Biochemist: The surface this nanobody covers on its target, a CcdB family protein from an unclassified Nitrospirillum, takes in a helix near the C-terminus, a short strand and nearby loops. Numbering runs sequentially along each chain.

The target is: MAQLDLYCLPRRPGFILEVQANLLIGLSTAAVVPLLPQQADLRILERLNPVFNIDGIVHVMLTQSIATVPRKELGPPVSSLNSQHYFDVINALDMLISGS

The starting nanobody is: QVQLVESGGGSVQAGGSLRLSCVASGDTLSGYDVGWFRQAPGKEREGVAALYGSSGKSYYADSVKGRFTVSLDNAKNTVYLQMNSLKPEDTALYYCAAKEAPRRGIVYRAEWNYWGQGTQVTVSA

In silico complex, binder last:
């Protein structure tokens, strides 16, 4: 378990992205953000909602839907977002939190 | 299309400093997010520092915070990485990268599209 780990969404396409800092991984909760396959009806706010290609399918990071889950409910990760995307994830979170 | 050429790599002893440069041609970097990445042998390529054009904000890997600084000189169309207090663990091939910054009505891709060829940094104990 680590920052940028991907977990399957239950009963739908897409992932849960762990955004919790690695320093804080020992907490019993994890901050997570949905990554959903891009669809025509999905509203995208430029910097807030970067898109990533995962297994050939474009996914949208829905940063505004950030949530906290009990870590025990995540199970094992199925994959990780490539570490090259770290800054884009942080840039989106910074937009959510600071607005600037 | 933008093309990126890195320079400034070399060998230095631990505690030393280097300044990497990345000169862009074909387009101005003011409309781009720019960043530095590195890859040590046998390891995955990792982000070192990035400067996001739309916000003006810079971000750093935890391993380099306080030691490295990214900056952009728009007049010279050049992004820099100032590397201070270098450690043997910083030894890697360093790449400059860019992607188009977010624009209104355009899907923001998180994929870094433009890459330089890399410049080697070697830090000896």
């Amino acid at each position: 378990m680590a920052q940028l780990d991907l977990y399957c969404l239950p009963r739908r396409p897409g992932f849960i992205l762990e955004v919790q800092a690695n320093l804080l991984i020992g907490l019993s909760t994890a901050a997570v953000v949905p990554l959903l396959p891009q669809q025509a009806d999905l509203r995208i706010l430029e910097r807030l909602n970067p898109v990533f290609n995962i297994d050939g399918i474009v996914h949208v990071m829905l940063t505004q839907s950030i949530a906290t889950v009990p870590r025990k409910e995540l199970g094992p990760p199925v994959s990780s977002l490539n570490s090259q995307h770290y800054f884009d994830v942080i840039n989106a979170l910074d937009m959510l939190i600071s607005g600037s | 299309q933008v093309q990126l050429v890195e320079s400034g790599g070399g060998s230095v002893q631990a505690g030393g400093s280097l300044r990497l440069s990345c000169v862009a041609s074909g387009d101005t970097l003011s409309g781009y997010d720019v960043g530095w990445f590195r890859q040590a042998p046998g390891k995955e390529r990792e982000g070192v520092a990035a400067l996001y054009g739309s916000s003006g904000k810079s971000y750093y890997a935890d391993s380099v915070k306080g030691r490295f600084t990214v900056s952009l000189d728009n007049a010279k169309n050049t992004v820099y990485l100032q590397m201070n207090s270098l450690k043997p663990e910083d030894t890697a091939l360093y790449y400059c990268a860019a992607k188009e910054a977010p624009r209104r009505g355009i899907v923001y891709r998180a994929e870094w599209n433009y890459w330089g060829q890399g410049t080697q940094v070697t830090v000896s104990a």

Structural biologist: Every structure here is computed, and every effect comes from comparing predicted interfaces rather than from measurement.

Biochemist: Will the target be bound less tightly after V107Q?

Structural biologist: No, about equally tightly, by prediction. In CDR3, valine rests against target V51, whereas glutamine only grazes target I44. Binder K57 also gains a hydrogen bond to the backbone of target S100. The starting design remains the running best.

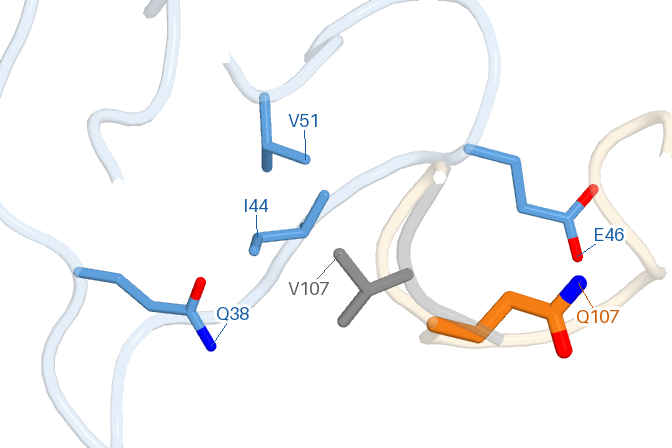
V107Q, with the old side chain gray, the new one orange, and target Q38, I44, E46 and V51 blue. Dashes in these pictures mark polar contacts in a single prediction; only those that persist from model to model count as bonds in the text.

Biochemist: Should A50G+R104H go into the affinity-maturation round?

Structural biologist: No; it is predicted to undermine binding. A50 in CDR2 lies against target F87, and the backbone of R104 in CDR3 hydrogen-bonds to target E46. The mutant cannot be placed reliably, so its contacts offer no explanation, and neither change can be singled out.

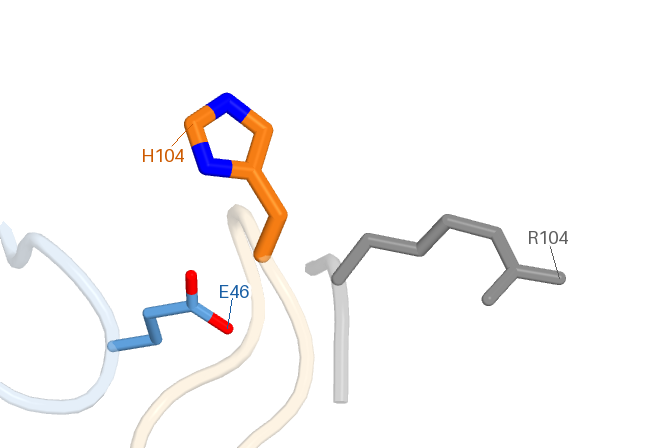
R104H beside target E46.

Biochemist: What verdict would you give Y52F?

Structural biologist: Favourable; predicted binding rises greatly. Either ring in CDR2 sits against target F87, D88 and N91, but phenylalanine gives up tyrosine's hydrogen bonds to F87 and D88. Binder Y108 gains packing against target R47 and D88 and a hydrogen bond to N91, while binder W115 loses its contact with target Q84. Perhaps the hydroxyl costs more to bury than its bonds repay. This mutant becomes the running best.

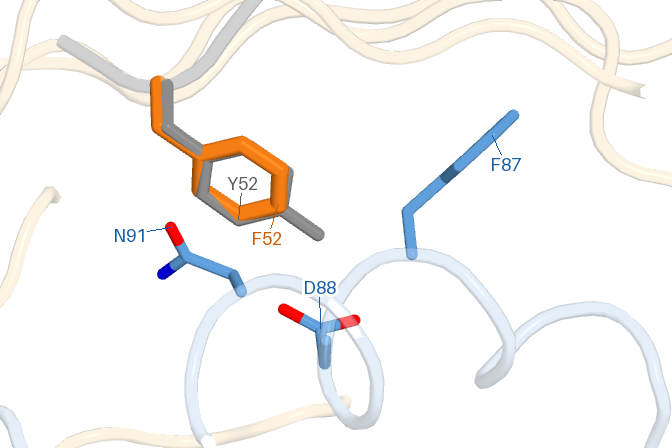
Y52F among target F87, D88 and N91.

Biochemist: Is the I106E mutant likely to gain or lose affinity?

Structural biologist: Likely neither; predicted affinity holds. Both side chains merely brush target E46, so this CDR3 position has little direct contact to alter. Elsewhere, binder K57 comes near the similarly charged target R47. The running best stands.

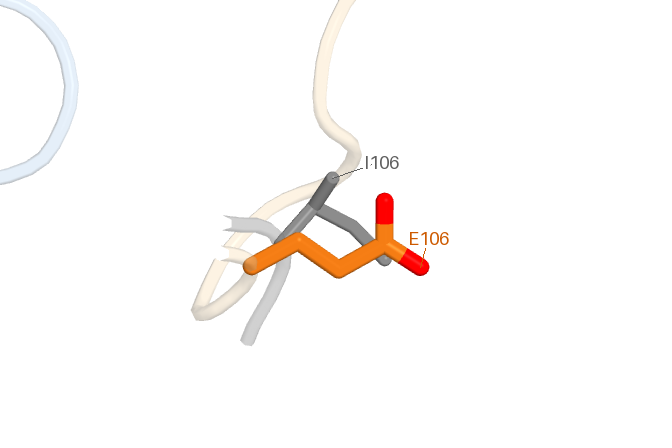
I106E, with no target residue close enough to draw.

Biochemist: Does F52Y+Y108M lose or gain affinity relative to the running best?

Structural biologist: It is predicted to lose a great deal, and is dropped. The hydroxyl returns at binder position 52. M108 keeps the backbone pairing with target V51 and adds one with E46, but lacks tyrosine's hydrogen bonds to target D88 and N91. Binder W112 also loses its bond to D88. Undoing Y52F could account for much of this, so methionine's share is uncertain.

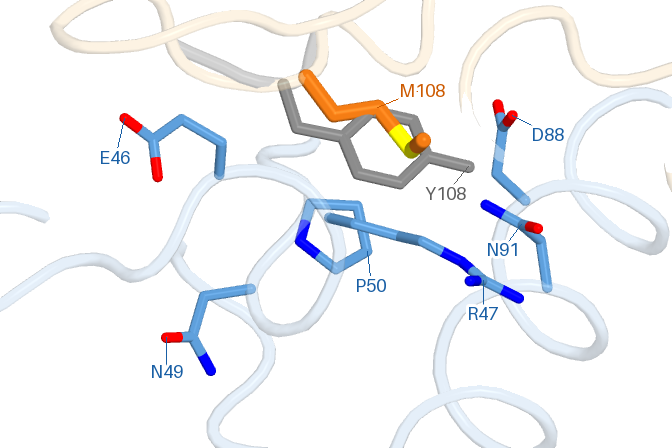
Y108M with target E46, R47, P50, D88 and N91.

Biochemist: Will the target be held less tightly after S54W?

Structural biologist: No, modelled binding is about the same. Serine in CDR2 scarcely reaches target R47, while tryptophan lies against it. That added contact brings no clear benefit, and the change is not kept.

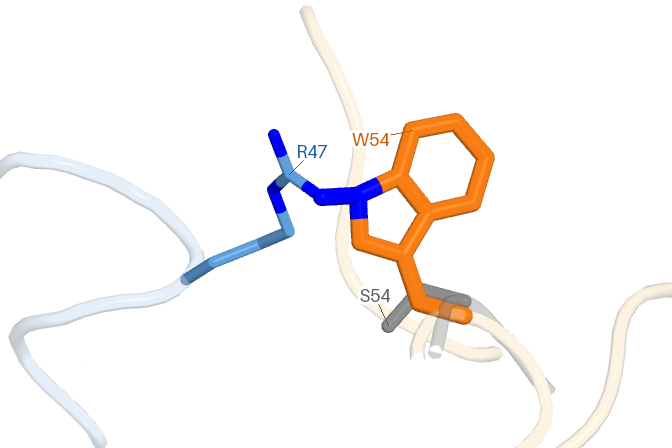
S54W beside target R47.

Biochemist: Should S55W+R109Y go forward into maturation?

Structural biologist: Yes; it is predicted to boost binding and becomes the running best. S55 in CDR2 only skims the target, whereas W55 leans on target R47, plausibly because an aromatic face suits arginine's flat, charged group. In CDR3, Y109 packs against target V51, which R109 hardly touches. Binder Y59 and W112 gain hydrogen bonds to target R47 and Q84, respectively. This mutant alone cannot divide the credit.

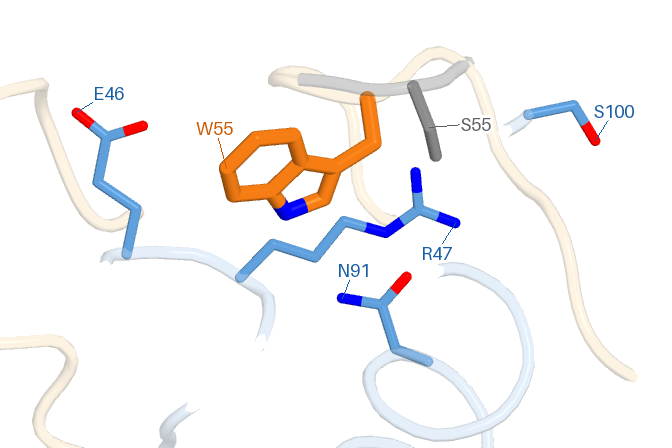
S55W with target E46, R47, N91 and S100.

Biochemist: What is your verdict on I106E in this background?

Structural biologist: Favourable; computed binding goes up. Isoleucine now has no consistent contact, and glutamate only grazes target E46, so the contacts don't explain the gain. The same change is neutral in the earlier background, which suggests that context matters. It joins Y52F+S55W+R109Y in the running best.

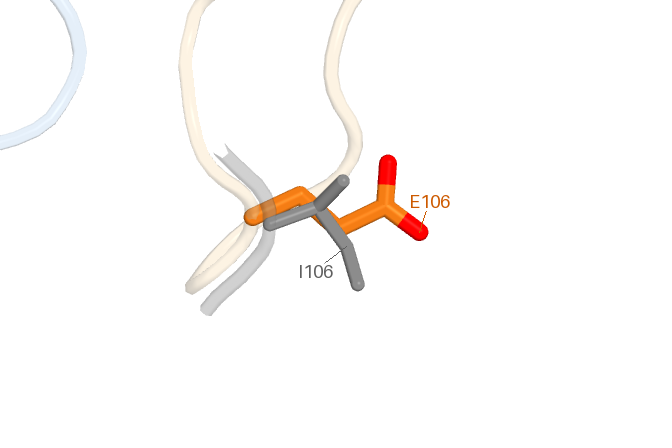
I106E, with no target residue near enough to appear.

Biochemist: Assess whether F52G+G105Q is likely to gain or lose affinity.

Structural biologist: It is expected to lose heavily, and is set aside. Glycine at binder position 52 gives up the ring's packing against target F87, D88 and N91, and binder W55 and Y59 lose their contacts with target R47. Q105 preserves the backbone hydrogen bond to target E46. The missing ring is a plausible cause, though the changes aren't separated.

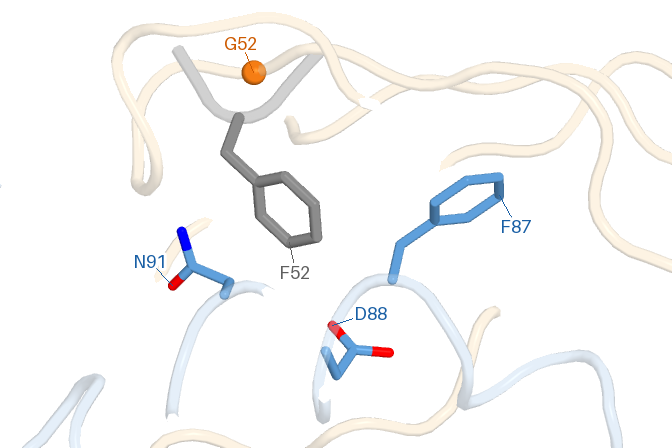
F52G with target F87, D88 and N91.

Biochemist: Does G105K lose or gain affinity against the running best?

Structural biologist: Neither, in the prediction. This CDR3 position bonds to target E46 through its backbone, which lysine can do just as glycine does. The running best keeps glycine.

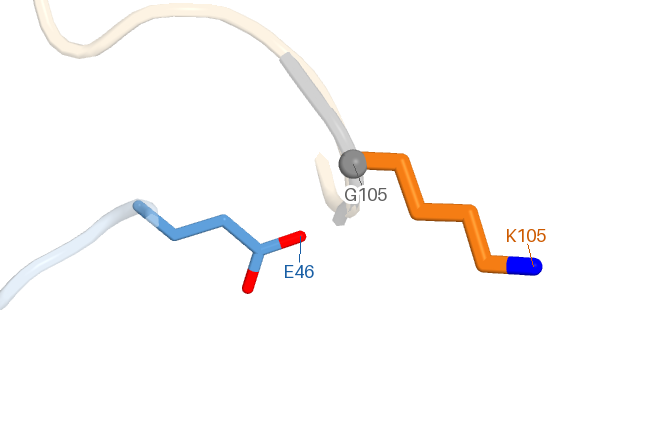
G105K beside target E46.

Biochemist: Will binding be less tight after K57H+W112K?

Structural biologist: Yes, it is predicted to be far weaker. In the running best, K57 in CDR2 forms a salt bridge with target D94, while W112 in CDR3 rests on target Q84 and hydrogen-bonds to Q84 and D88. The mutant has no trustworthy bound arrangement, so either change or both could be responsible. Neither is kept.

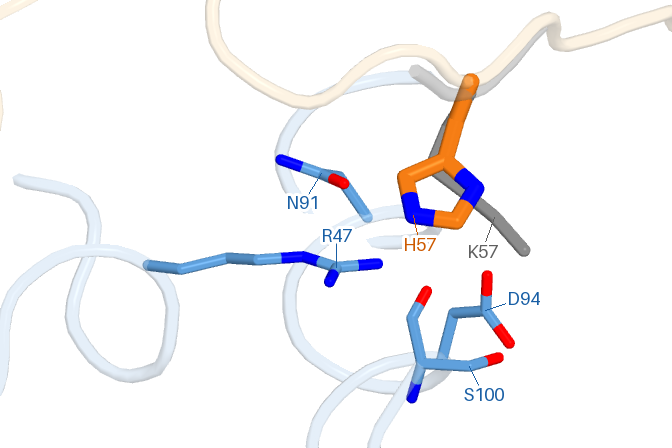
K57H, with the mutant laid onto the earlier design's pose, near target R47, N91, D94 and S100.

Biochemist: Does W55N belong in the maturation round?

Structural biologist: No; it weakens modelled binding. Tryptophan covers target R47 and N91, whereas asparagine hydrogen-bonds to the backbone of target S100. Binder Y59 also loses its bond to R47, and binder Y108 its bond to N91. A small polar contact apparently cannot replace the broad ring.

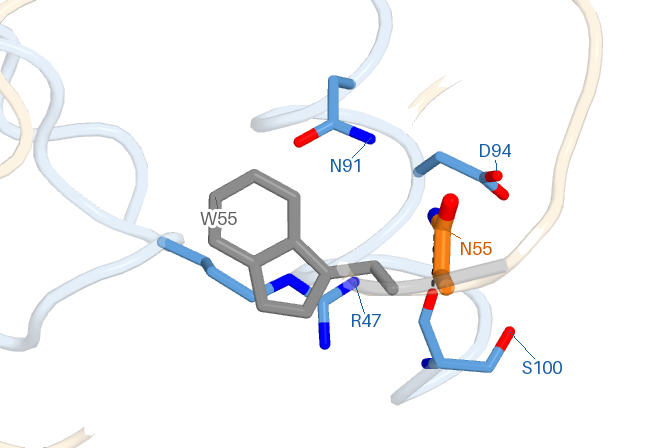
W55N with target R47, N91, D94 and S100.

Biochemist: How would you judge G105L?

Structural biologist: Unfavourable; predicted binding goes down, so glycine stays. The backbone bond to target E46 survives, leaving the loss unexplained by contacts. Since lysine is tolerated here, we can't conclude that only glycine fits.

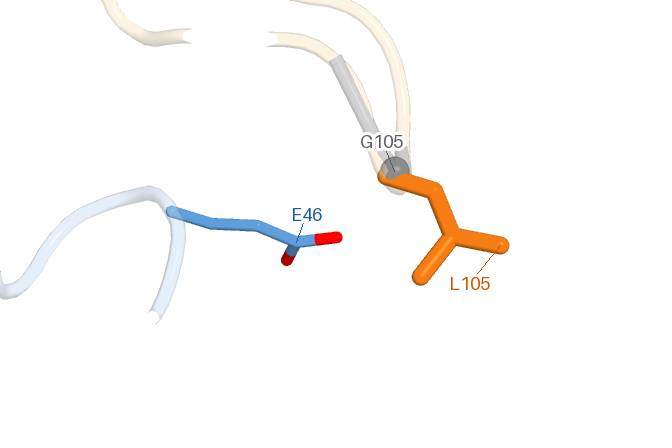
G105L beside target E46.

Biochemist: Is K57S likely to gain or lose affinity?

Structural biologist: It is predicted to lose a lot. Serine hydrogen-bonds to target N91 but gives up the salt bridge to target D94 and the packing against S100. Lysine's reach and charge seem to outweigh any repulsion from nearby target R47, and K57 stays.

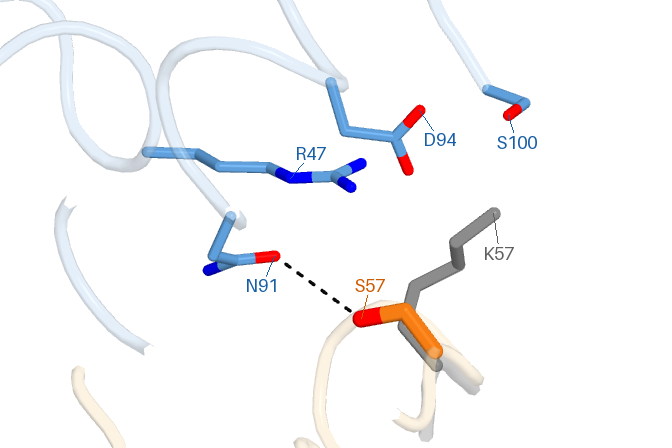
K57S with target R47, N91, D94 and S100.

Biochemist: Tell me whether Y109R loses or gains affinity.

Structural biologist: Neither gain nor loss is predicted. Here arginine lies against target V51 much as tyrosine does. This reversion suggests that S55W supplies most of the benefit of S55W+R109Y, although the background now includes I106E. The running best retains Y109.

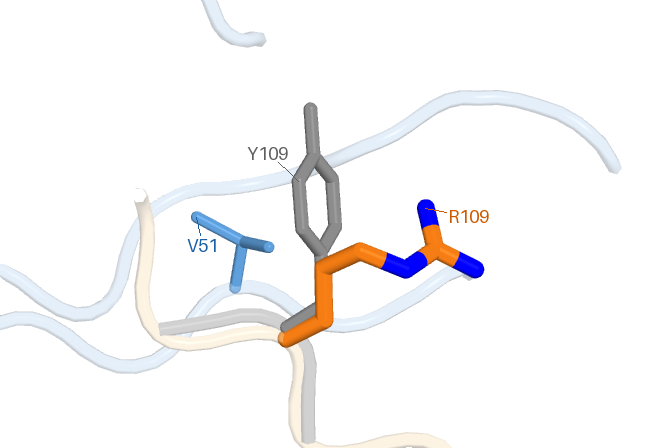
Y109R beside target V51.

Biochemist: Will the target be bound less tightly after Y59L?

Structural biologist: No, about as tightly, as modelled. Leucine in CDR2 keeps the packing against target F87, I90 and N91 but lacks tyrosine's hydrogen bonds to target R47, N91 and D94. Binder K57 takes up packing against D94. Covering the helix may matter more here than those bonds. The running best is unchanged.

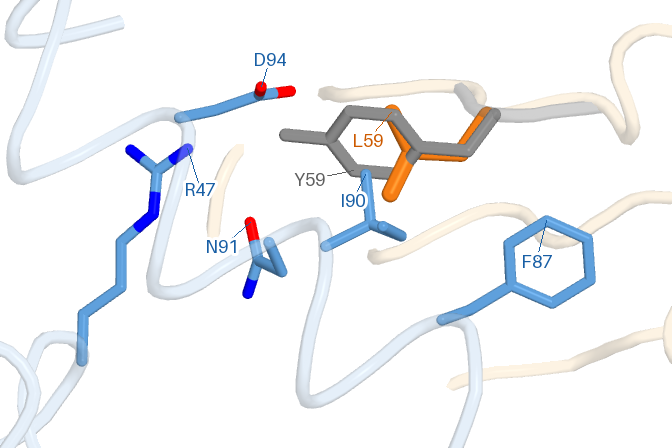
Y59L with target R47, F87, I90, N91 and D94.

Biochemist: Should W55R go into the maturation round?

Structural biologist: No; it is predicted to undermine binding severely. Tryptophan's packing against target R47 and N91 disappears, and arginine finds no lasting contact. Binder W112 also loses its hold on target Q84. A positive charge near R47 may be repelled, which would fit a larger loss than with neutral asparagine.

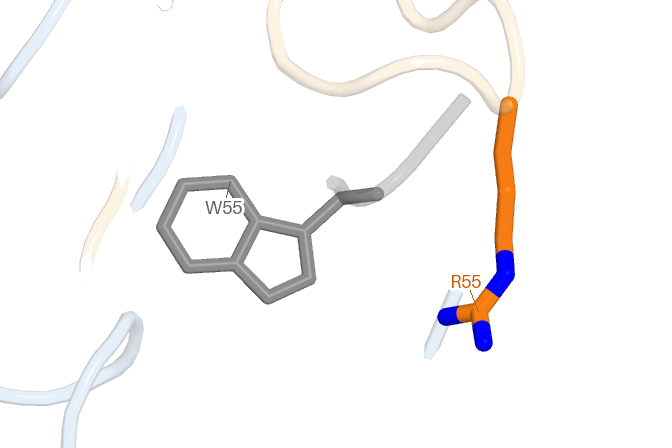
W55R, with the old binder laid onto the new pose and no target residue close enough to draw.

Biochemist: What verdict would you give A110V?

Structural biologist: Unfavourable; computed binding falls, and alanine stays. A110 in CDR3 pairs its backbone with target V51 and sits against the target's own F52 and D88. Valine keeps these and touches more of the target, but loses the backbone bond to target H85. Binder E111 and W112 also lose hydrogen bonding to target N53 and Q84, respectively, though only in part for W112. The branched side chain probably crowds a snug site.

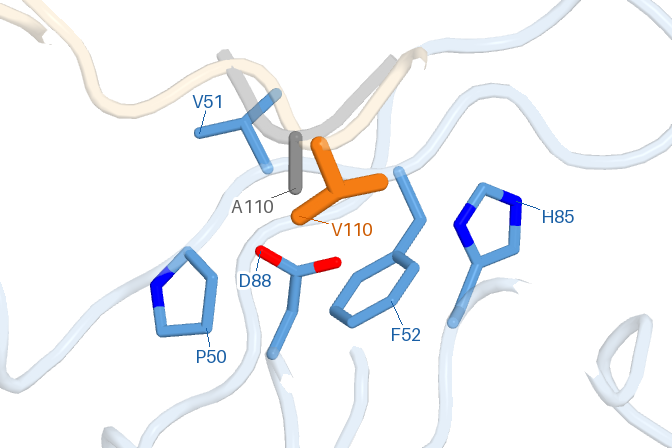
A110V with target P50, V51, F52, H85 and D88.

Biochemist: Which design is best overall?

Structural biologist: The one carrying Y52F+S55W+I106E+R109Y. It is predicted to bind far better than the start, with a confidently modelled interface.

Its sequence is: QVQLVESGGGSVQAGGSLRLSCVASGDTLSGYDVGWFRQAPGKEREGVAALFGSWGKSYYADSVKGRFTVSLDNAKNTVYLQMNSLKPEDTALYYCAAKEAPRRGEVYYAEWNYWGQGTQVTVSA

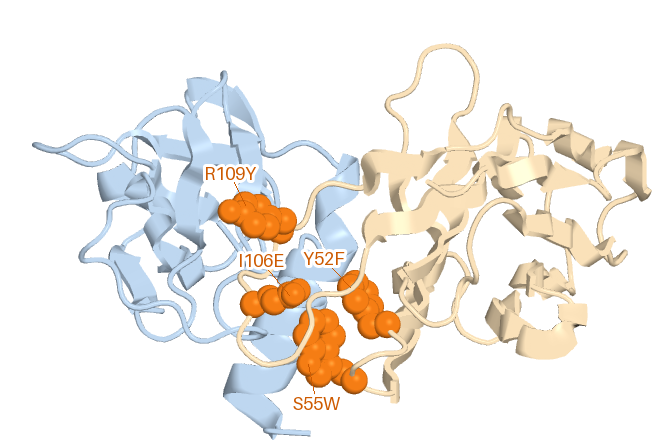
The whole final complex, with the target pale blue, the binder pale orange and the side chains that differ from the start as orange spheres.

Biochemist: What does this target want from a binder?

Structural biologist: In CDR2, the predictions favour a ring without a hydroxyl at position 52, against target F87, D88 and N91. They also favour a broad aromatic at 55, over target R47, and a long, positive side chain at 57 that reaches target D94. Either tyrosine or leucine serves at binder position 59.

In CDR3, the favoured design pairs the backbones of Y108 and a small A110 with target V51, while Y108 and W112 hydrogen-bond to target D88, though neither aromatic is tested alone. Glutamate at binder position 106 helps in one background, and the changes tried at 54, 107 and 109 seem to matter little.

The predictions argue against tyrosine or, probably, glycine at binder position 52, asparagine and especially arginine at 55, serine at 57, leucine at 105 and valine at 110.